# Designing a minibinder against a DUF5335 family protein

The target is a DUF5335 family protein from Thiohalocapsa, or possibly one domain of it.

Target sequence: MSLQPQPNASPPQRPDAVPRRRWAETCAAFSRQHRGWLVQLWAVPTAVADAGAEAVAAAGQALAVGVPLHDVTLDASAAMTAIVLHTAAPPGSGQPVQQLRIAAPAALRLEHAADGTVTGLRIDDTTGHSTLLHFRTTGPPEMLDGLADTER

Starting binder: SEPKFHFIIIINYDPDGNPTVKIILFFAEDATEEEREEIKKQIEKFIKEYKKEFEEYRKKYEEEKQ

A model of the two together, with the target as the first chain:
Amino acid sequence: MSLQPQPNASPPQRPDAVPRRRWAETCAAFSRQHRGWLVQLWAVPTAVADAGAEAVAAAGQALAVGVPLHDVTLDASAAMTAIVLHTAAPPGSGQPVQQLRIAAPAALRLEHAADGTVTGLRIDDTTGHSTLLHFRTTGPPEMLDGLADTER
Amino acid sequence: SEPKFHFIIIINYDPDGNPTVKIILFFAEDATEEEREEIKKQIEKFIKEYKKEFEEYRKKYEEEKQ
Repeated sequence: MSLQPQPNASPPQRPDAVPRRRWAETCAAFSRQHRGWLVQLWAVPTAVADAGAEAVAAAGQALAVGVPLHDVTLDASAAMTAIVLHTAAPPGSGQPVQQLRIAAPAALRLEHAADGTVTGLRIDDTTGHSTLLHFRTTGPPEMLDGLADTER
Repeated sequence: SEPKFHFIIIINYDPDGNPTVKIILFFAEDATEEEREEIKKQIEKFIKEYKKEFEEYRKKYEEEKQ
């Protein structure tokens, strides 16, 4: 498994789409591996998502900032397919769980760092917009555990 | 044909237990006004159903935390 070196200063390539038949399995595995991780959720134009994390942070609409991920699921039982995210509510809100329901997804993609580590999840639609889940830190889960309870 | 819209529904409950809902809605540039109106009607129906499902999920989550 060798990643070809990318040219310097080039924007990241768009990750390959997960085949639709594997969406439910991919969501379940992602949830098991990352439950409790602090995530940031964004809504952005797809062109901004393609431009990379710096562009997303500058121009994206934050949907959630630094909240623990609970799960990601595929809901195919409704009239319209949705990818559903559950997160813990922000600290001090008094609410235990927040739901974000992303309807009519066209593509599901896993985002990776250059070393192959999963850094997040991307959901594209047919209207030119994307929903992004990015992990708040780049460290392993043991580093996250030490910060999650004391995050300001 | 392919859907000409995308939306995100965000559901929370306030301290009194009432659901609050925020919707972010996008349309394809070629969606007609008739298509947009039909889609808005469908979204209203989905919101009613999703509020109920989320309340059931929230109660289950709280019971498992005990």

All structures and binding effects described here come from prediction, not from laboratory measurement.

## 1. Position 14

What does D14E, in the binder's first strand, do to the starting design?

Computed binding is about level, so the start remains the reference. The acidic side chain grows longer, but neither version has a reliably modelled placement on the target.

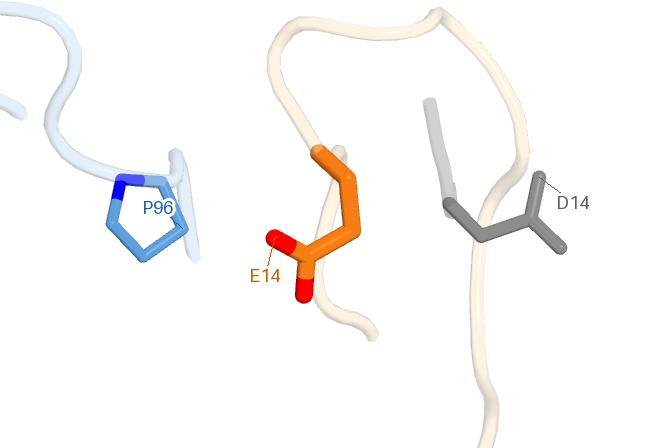
D14E near target Pro96, with the old binder overlaid on the new pose; the old side chain is gray, the new one orange and target residues blue. Throughout, dashed lines are the polar contacts of just the one model drawn; the text counts only contacts that most of the models share.

## 2. Position 62

Does E62H, in the binder's helix, make a difference?

Predicted binding hardly moves, and the reference stays. Histidine removes a negative charge, but the docking remains uncertain.

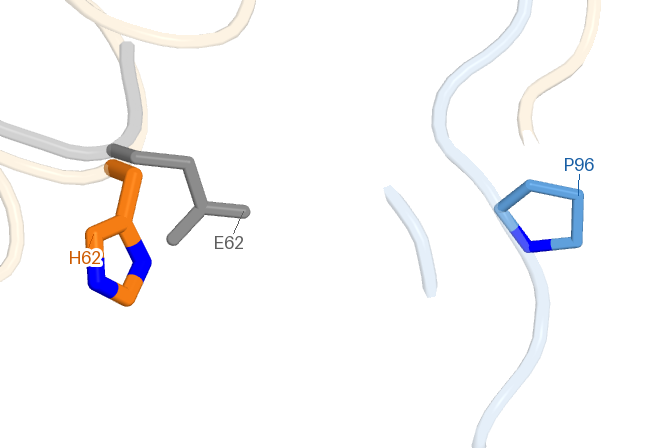
E62H with target Pro96.

## 3. Positions 58 and 61

How does the helix take R58M/Y61M?

Computed binding goes down, and both mutations are dropped. Flexible, nonpolar methionines replace a positive charge and an aromatic ring. With no dependable pose, neither can be singled out.

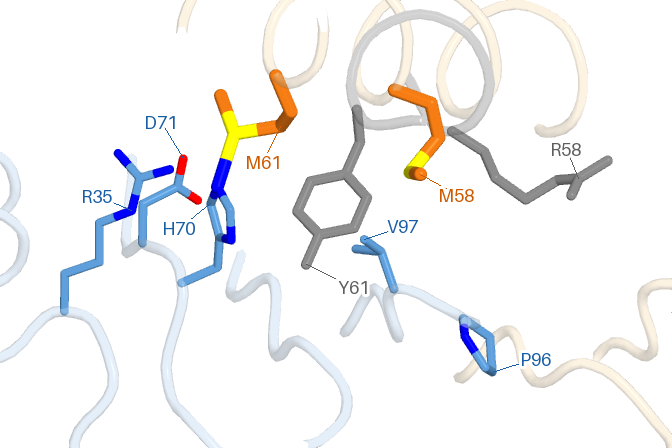
R58M/Y61M with target Arg35, His70, Asp71, Pro96 and Val97.

## 4. Positions 5 and 61

What follows from F5V/Y61L?

This variant brings a predicted loss and is set aside. The binder's first strand and helix each give up an aromatic ring, but the placement is too uncertain to tie the result to contacts.

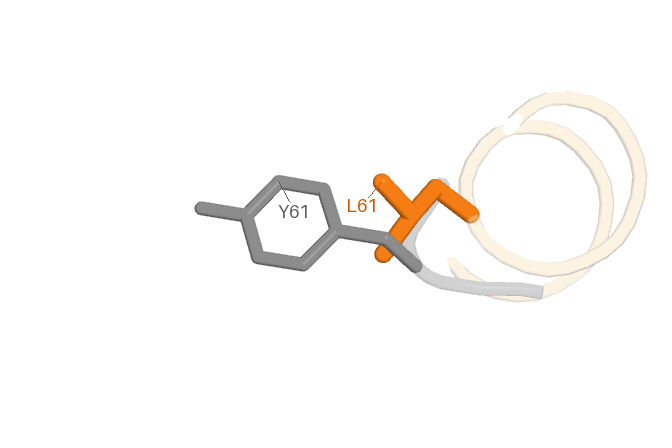
Y61L, with the old binder overlaid on the new pose and no target residue near enough to draw.

## 5. Position 5

How does F5V fare alone?

Computed binding falls, so the binder keeps Phe5. Valine generally suits strands but offers less nonpolar surface, which may matter here, although the docking is still unresolved.

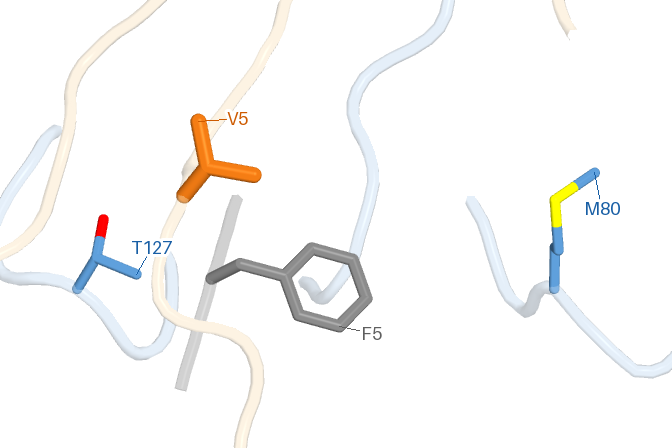
F5V with target Met80 and Thr127.

## 6. Position 11

What is the effect of I11N in the first strand?

It is a predicted loss, and the reference stands. No trustworthy contacts explain it, though polar asparagine generally favors strands less than isoleucine does.

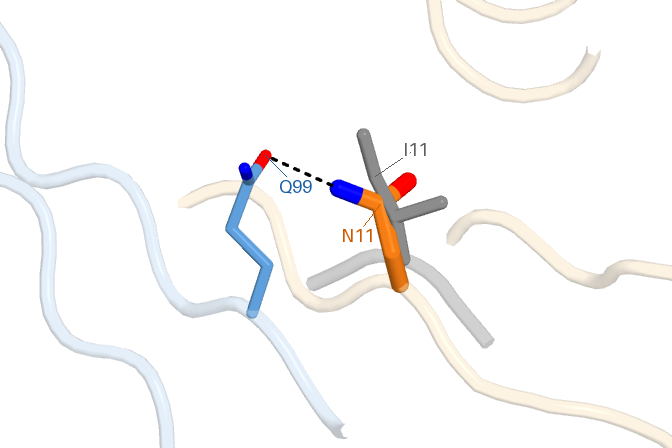
I11N with target Gln99.

## 7. Position 26

What happens with F26H in the binder's second strand?

Computed binding goes up sharply, and this variant becomes the reference. The binder now has a credible pose, with His26 against target Thr127 and His129. A ring with polar character may suit these polar neighbors better than phenylalanine, though that alone may not explain why the whole binder settles.

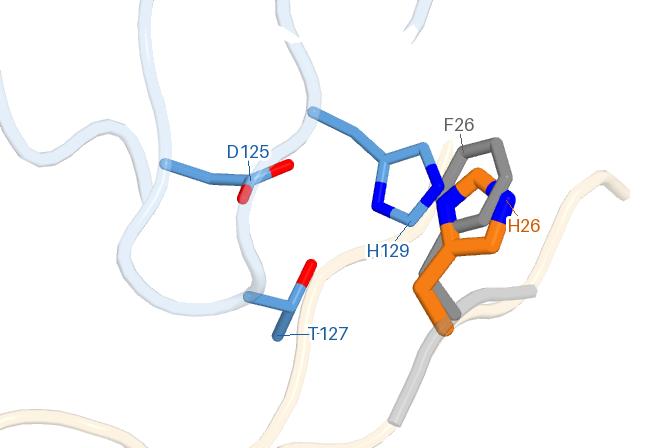
F26H with target Asp125, Thr127 and His129.

## 8. Position 7

How does the new reference respond to F7V?

Computed binding goes down, and Phe7 stays. Valine still touches target Met80 and Ala103 and keeps the backbone hydrogen bond to Ala103.

Elsewhere, binder Tyr57 gains a hydrogen bond to target His70, but binder Ile10, Arg58 and Tyr61 lose touch with target Leu63, Val97 and Pro96, respectively. The larger ring may help seat the binder as a whole.

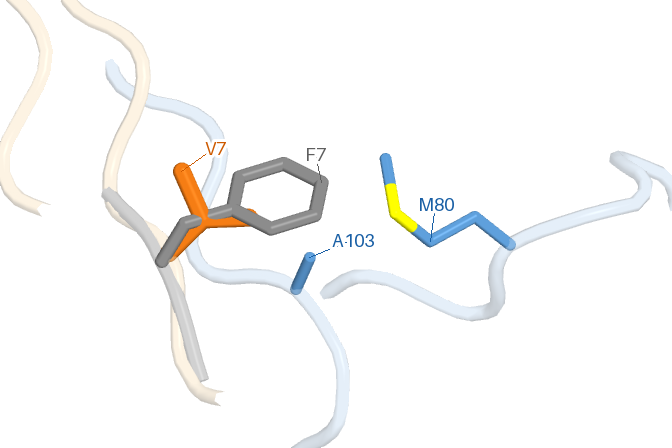
F7V with target Met80 and Ala103.

## 9. Positions 5 and 13

What does F5V/Y13L do in the first strand?

The pair gives a predicted loss and is discarded. Binder Phe5 rests on target Met80, whereas valine only grazes Met80 and Ala104. Leu13 retains the tyrosine's contact with target Gln95.

Binder Glu2 and Pro3 also lose their links to target Thr126, and binder Phe46 leaves Met80. This fits the earlier F5V result, but Y13L may contribute too.

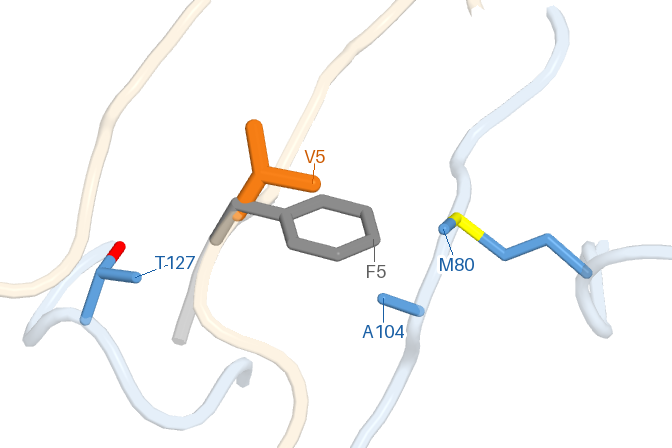
F5V with target Met80, Ala104 and Thr127.

## 10. Position 58

What comes of reversing a helix charge with R58E?

Computed binding drops steeply, so the mutation is rejected. Binder Arg58 lies against target Val97, while the glutamate variant has no reliable pose. Arginine's length or positive charge may matter, but that nonpolar contact cannot distinguish the two.

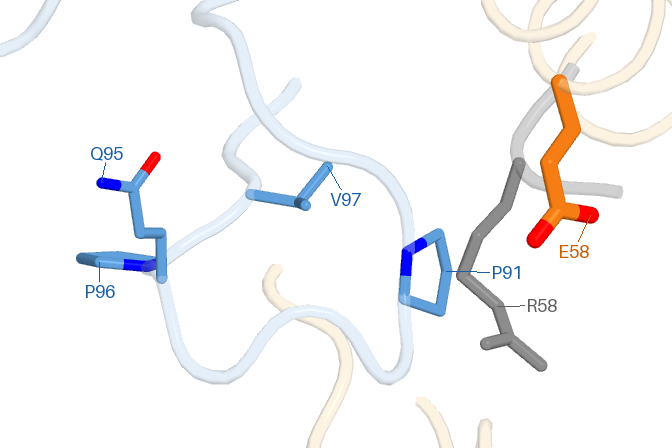
R58E with target Pro91, Gln95, Pro96 and Val97.

## 11. Position 57

How does Y57H in the helix compare with the reference?

It causes a large predicted loss, and Tyr57 is retained. The tyrosine hydrogen-bonds to target Asp71 and contacts His86 and Val97. Histidine keeps only His86, probably because it lacks the reach.

The binder's first strand also shifts, gaining a contact with target Pro96 and a backbone hydrogen bond to Val97 while leaving Leu63, Gln95 and Thr131.

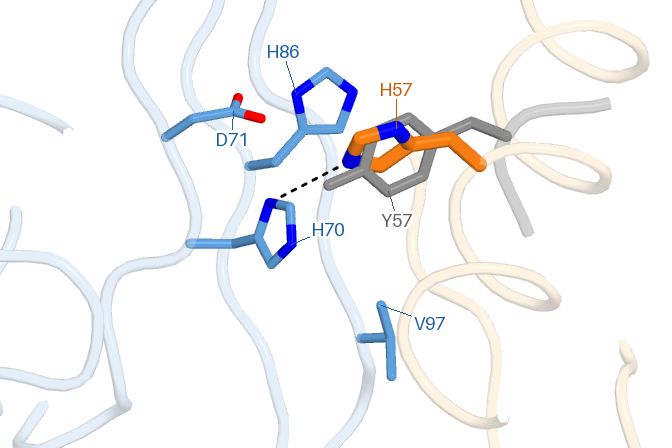
Y57H with target His70, Asp71, His86 and Val97.

## 12. Position 54

What does adding a hydroxyl through F54Y do?

Computed binding goes far down, and the reference is unchanged. From the binder's helix, Phe54 covers target His86, Val97, Gln98 and Gln99, but tyrosine retains only Val97. The site may be too snug for the extra hydroxyl, or may bury it without a partner.

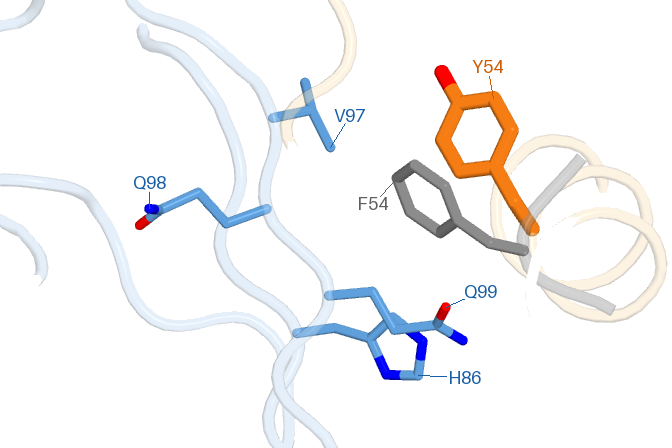
F54Y with target His86, Val97, Gln98 and Gln99.

## 13. Position 8

What results from I8L, which swaps one isomer for another?

The predicted loss is large, so Ile8 stays. It contacts target Leu63, Ile102 and Thr131, whereas leucine contacts Leu100 and Ile102. That shift may not account for so much. Isoleucine branches next to the backbone, which plausibly helps hold the binder's first strand in shape.

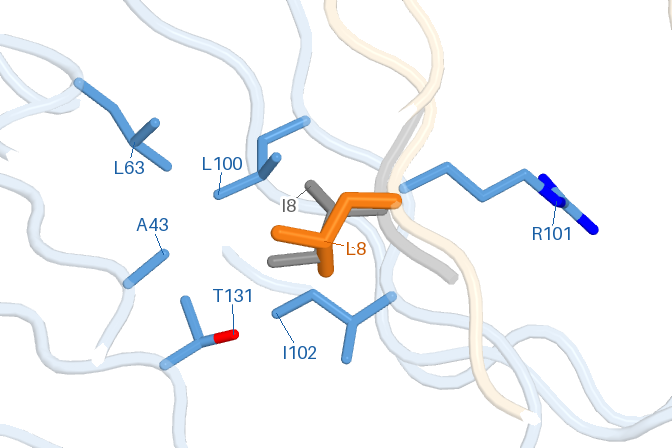
I8L with target Ala43, Leu63, Leu100, Arg101, Ile102 and Thr131.

## 14. Positions 7 and 26

How does F7V/H26Y perform?

Computed binding declines, and neither mutation is kept. Binder Val7 preserves the contacts with target Met80 and Ala103, while Tyr26 touches target His129 but not Thr127. Binder Arg58 gains target Pro96, and binder Ile8 loses target Thr131. Since F7V alone is already a predicted loss, the part played by H26Y is unclear.

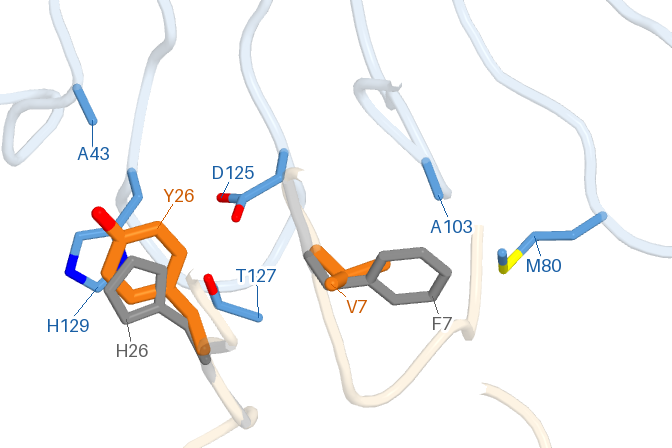
F7V/H26Y with target Ala43, Met80, Ala103, Asp125, Thr127 and His129.

## 15. Positions 11 and 14

What do the aromatic rings of I11F/D14Y bring to the first strand?

They bring a predicted gain, and the variant becomes the reference, carrying F26H with it. Binder Phe11 keeps the backbone hydrogen bond to target Gln99 and now also leans on that residue. Where binder Asp14 only brushed target Gln95, Tyr14 rests against Pro96, and aromatic rings often pair well with proline.

Binder Tyr13 leaves Gln95 and forms a backbone hydrogen bond with target Val97, extending the strand pairing. Binder Asn12 shifts its packing from target Gln98 to Pro96, and binder Ile8 trades target Thr131 for Leu100. Neither mutation can be credited alone.

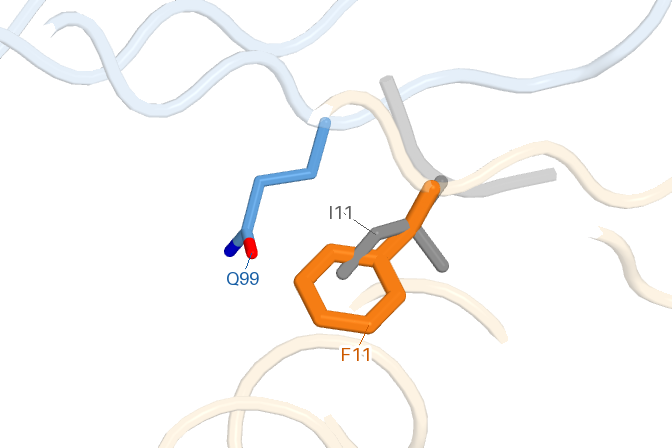
I11F with target Gln99.

## 16. Position 13

What is the effect of removing a hydroxyl with Y13F?

Computed binding goes down, so Tyr13 remains. The backbone hydrogen bond to target Val97 survives, but binder Tyr57 loses its contact with Val97 and its hydrogen bond to the target's Thr87 backbone. The hydroxyl may help position the helix indirectly, though the contacts at position 13 do not show how.

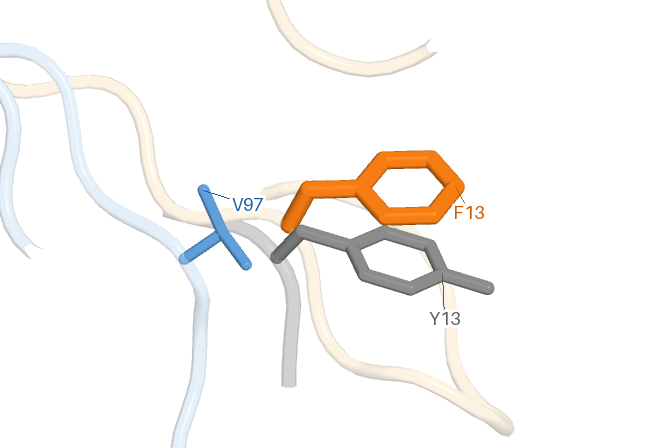
Y13F with target Val97.

## 17. Position 65

Does K65A, near the end of the helix, matter?

Computed binding holds steady, and the reference is kept. Neither side chain makes lasting contact with the target. Binder Glu64 picks up a hydrogen bond to target His70, with no evident benefit.

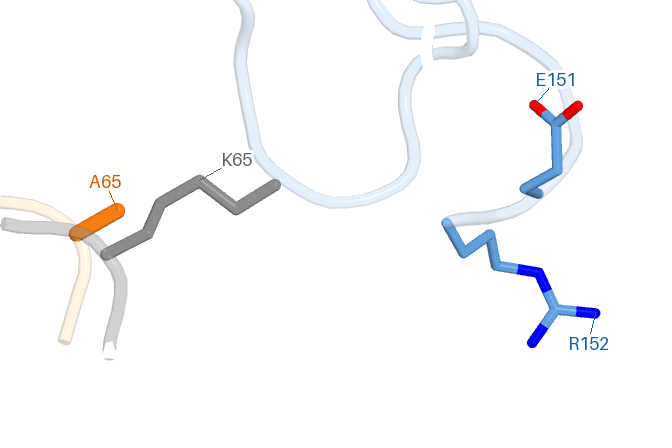
K65A with target Glu151 and Arg152.

## 18. Positions 5 and 6

Where does F5Y/H6A leave the design?

Predicted binding is essentially unchanged, and the pair is not adopted. Binder Tyr5 rests on target Met80 as phenylalanine does. Binder Ala6 still touches target Asp125 but lacks histidine's hydrogen bonds to Asp125 and the Ala103 backbone. Those bonds may add little, or Tyr5 may offset their loss.

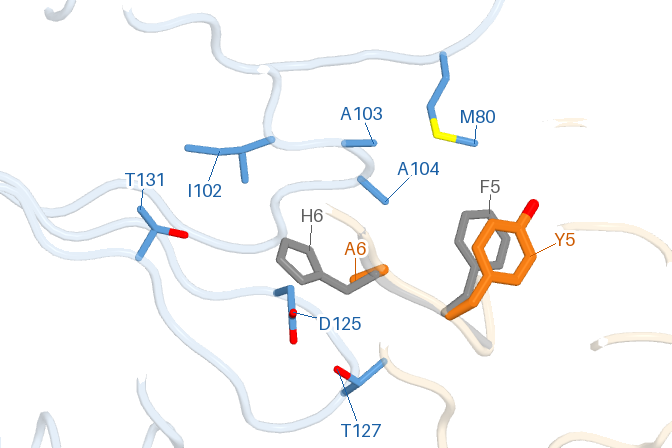
F5Y/H6A with target Met80, Ile102, Ala103, Ala104, Asp125, Thr127 and Thr131.

## What this target wants from a binder

The best design carries I11F/D14Y/F26H. It shows a large predicted gain over the start and a confidently modelled interface.

Final binder: SEPKFHFIIIFNYYPDGNPTVKIILHFAEDATEEEREEIKKQIEKFIKEYKKEFEEYRKKYEEEKQ

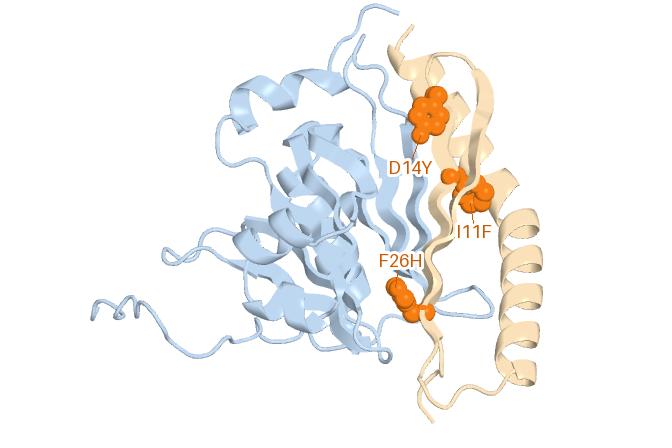
The final complex, with the target pale blue, the binder pale orange and side chains that differ from the start as orange spheres.

The predictions favor a binder strand paired with a target strand, with binder Phe7, Ile9, Phe11 and Tyr13 making backbone hydrogen bonds to target Ala103, Arg101, Gln99 and Val97, respectively. Along it, they favor aromatic rings at positions 5 and 7 against target Met80, isoleucine at 8 against Leu100 and Ile102, and tyrosine at 13. Phe11 and Tyr14 are favored as a pair, and histidine is preferred to phenylalanine at 26, beside target His129.

On the binder's helix, the predictions favor Phe54 over target Gln98 and Gln99, a long-reaching Tyr57 near His86, Thr87 and Val97, and Arg58. Binder Tyr61 also contacts target Ala88 and Val97, and binder Glu53 forms a salt bridge with target Arg101, though neither is tested alone.

The predictions disfavor valine at binder positions 5 or 7, asparagine at 11 and phenylalanine at 13. The steepest predicted losses come from I8L, F54Y, Y57H and R58E, so even chemically modest swaps call for care at this interface.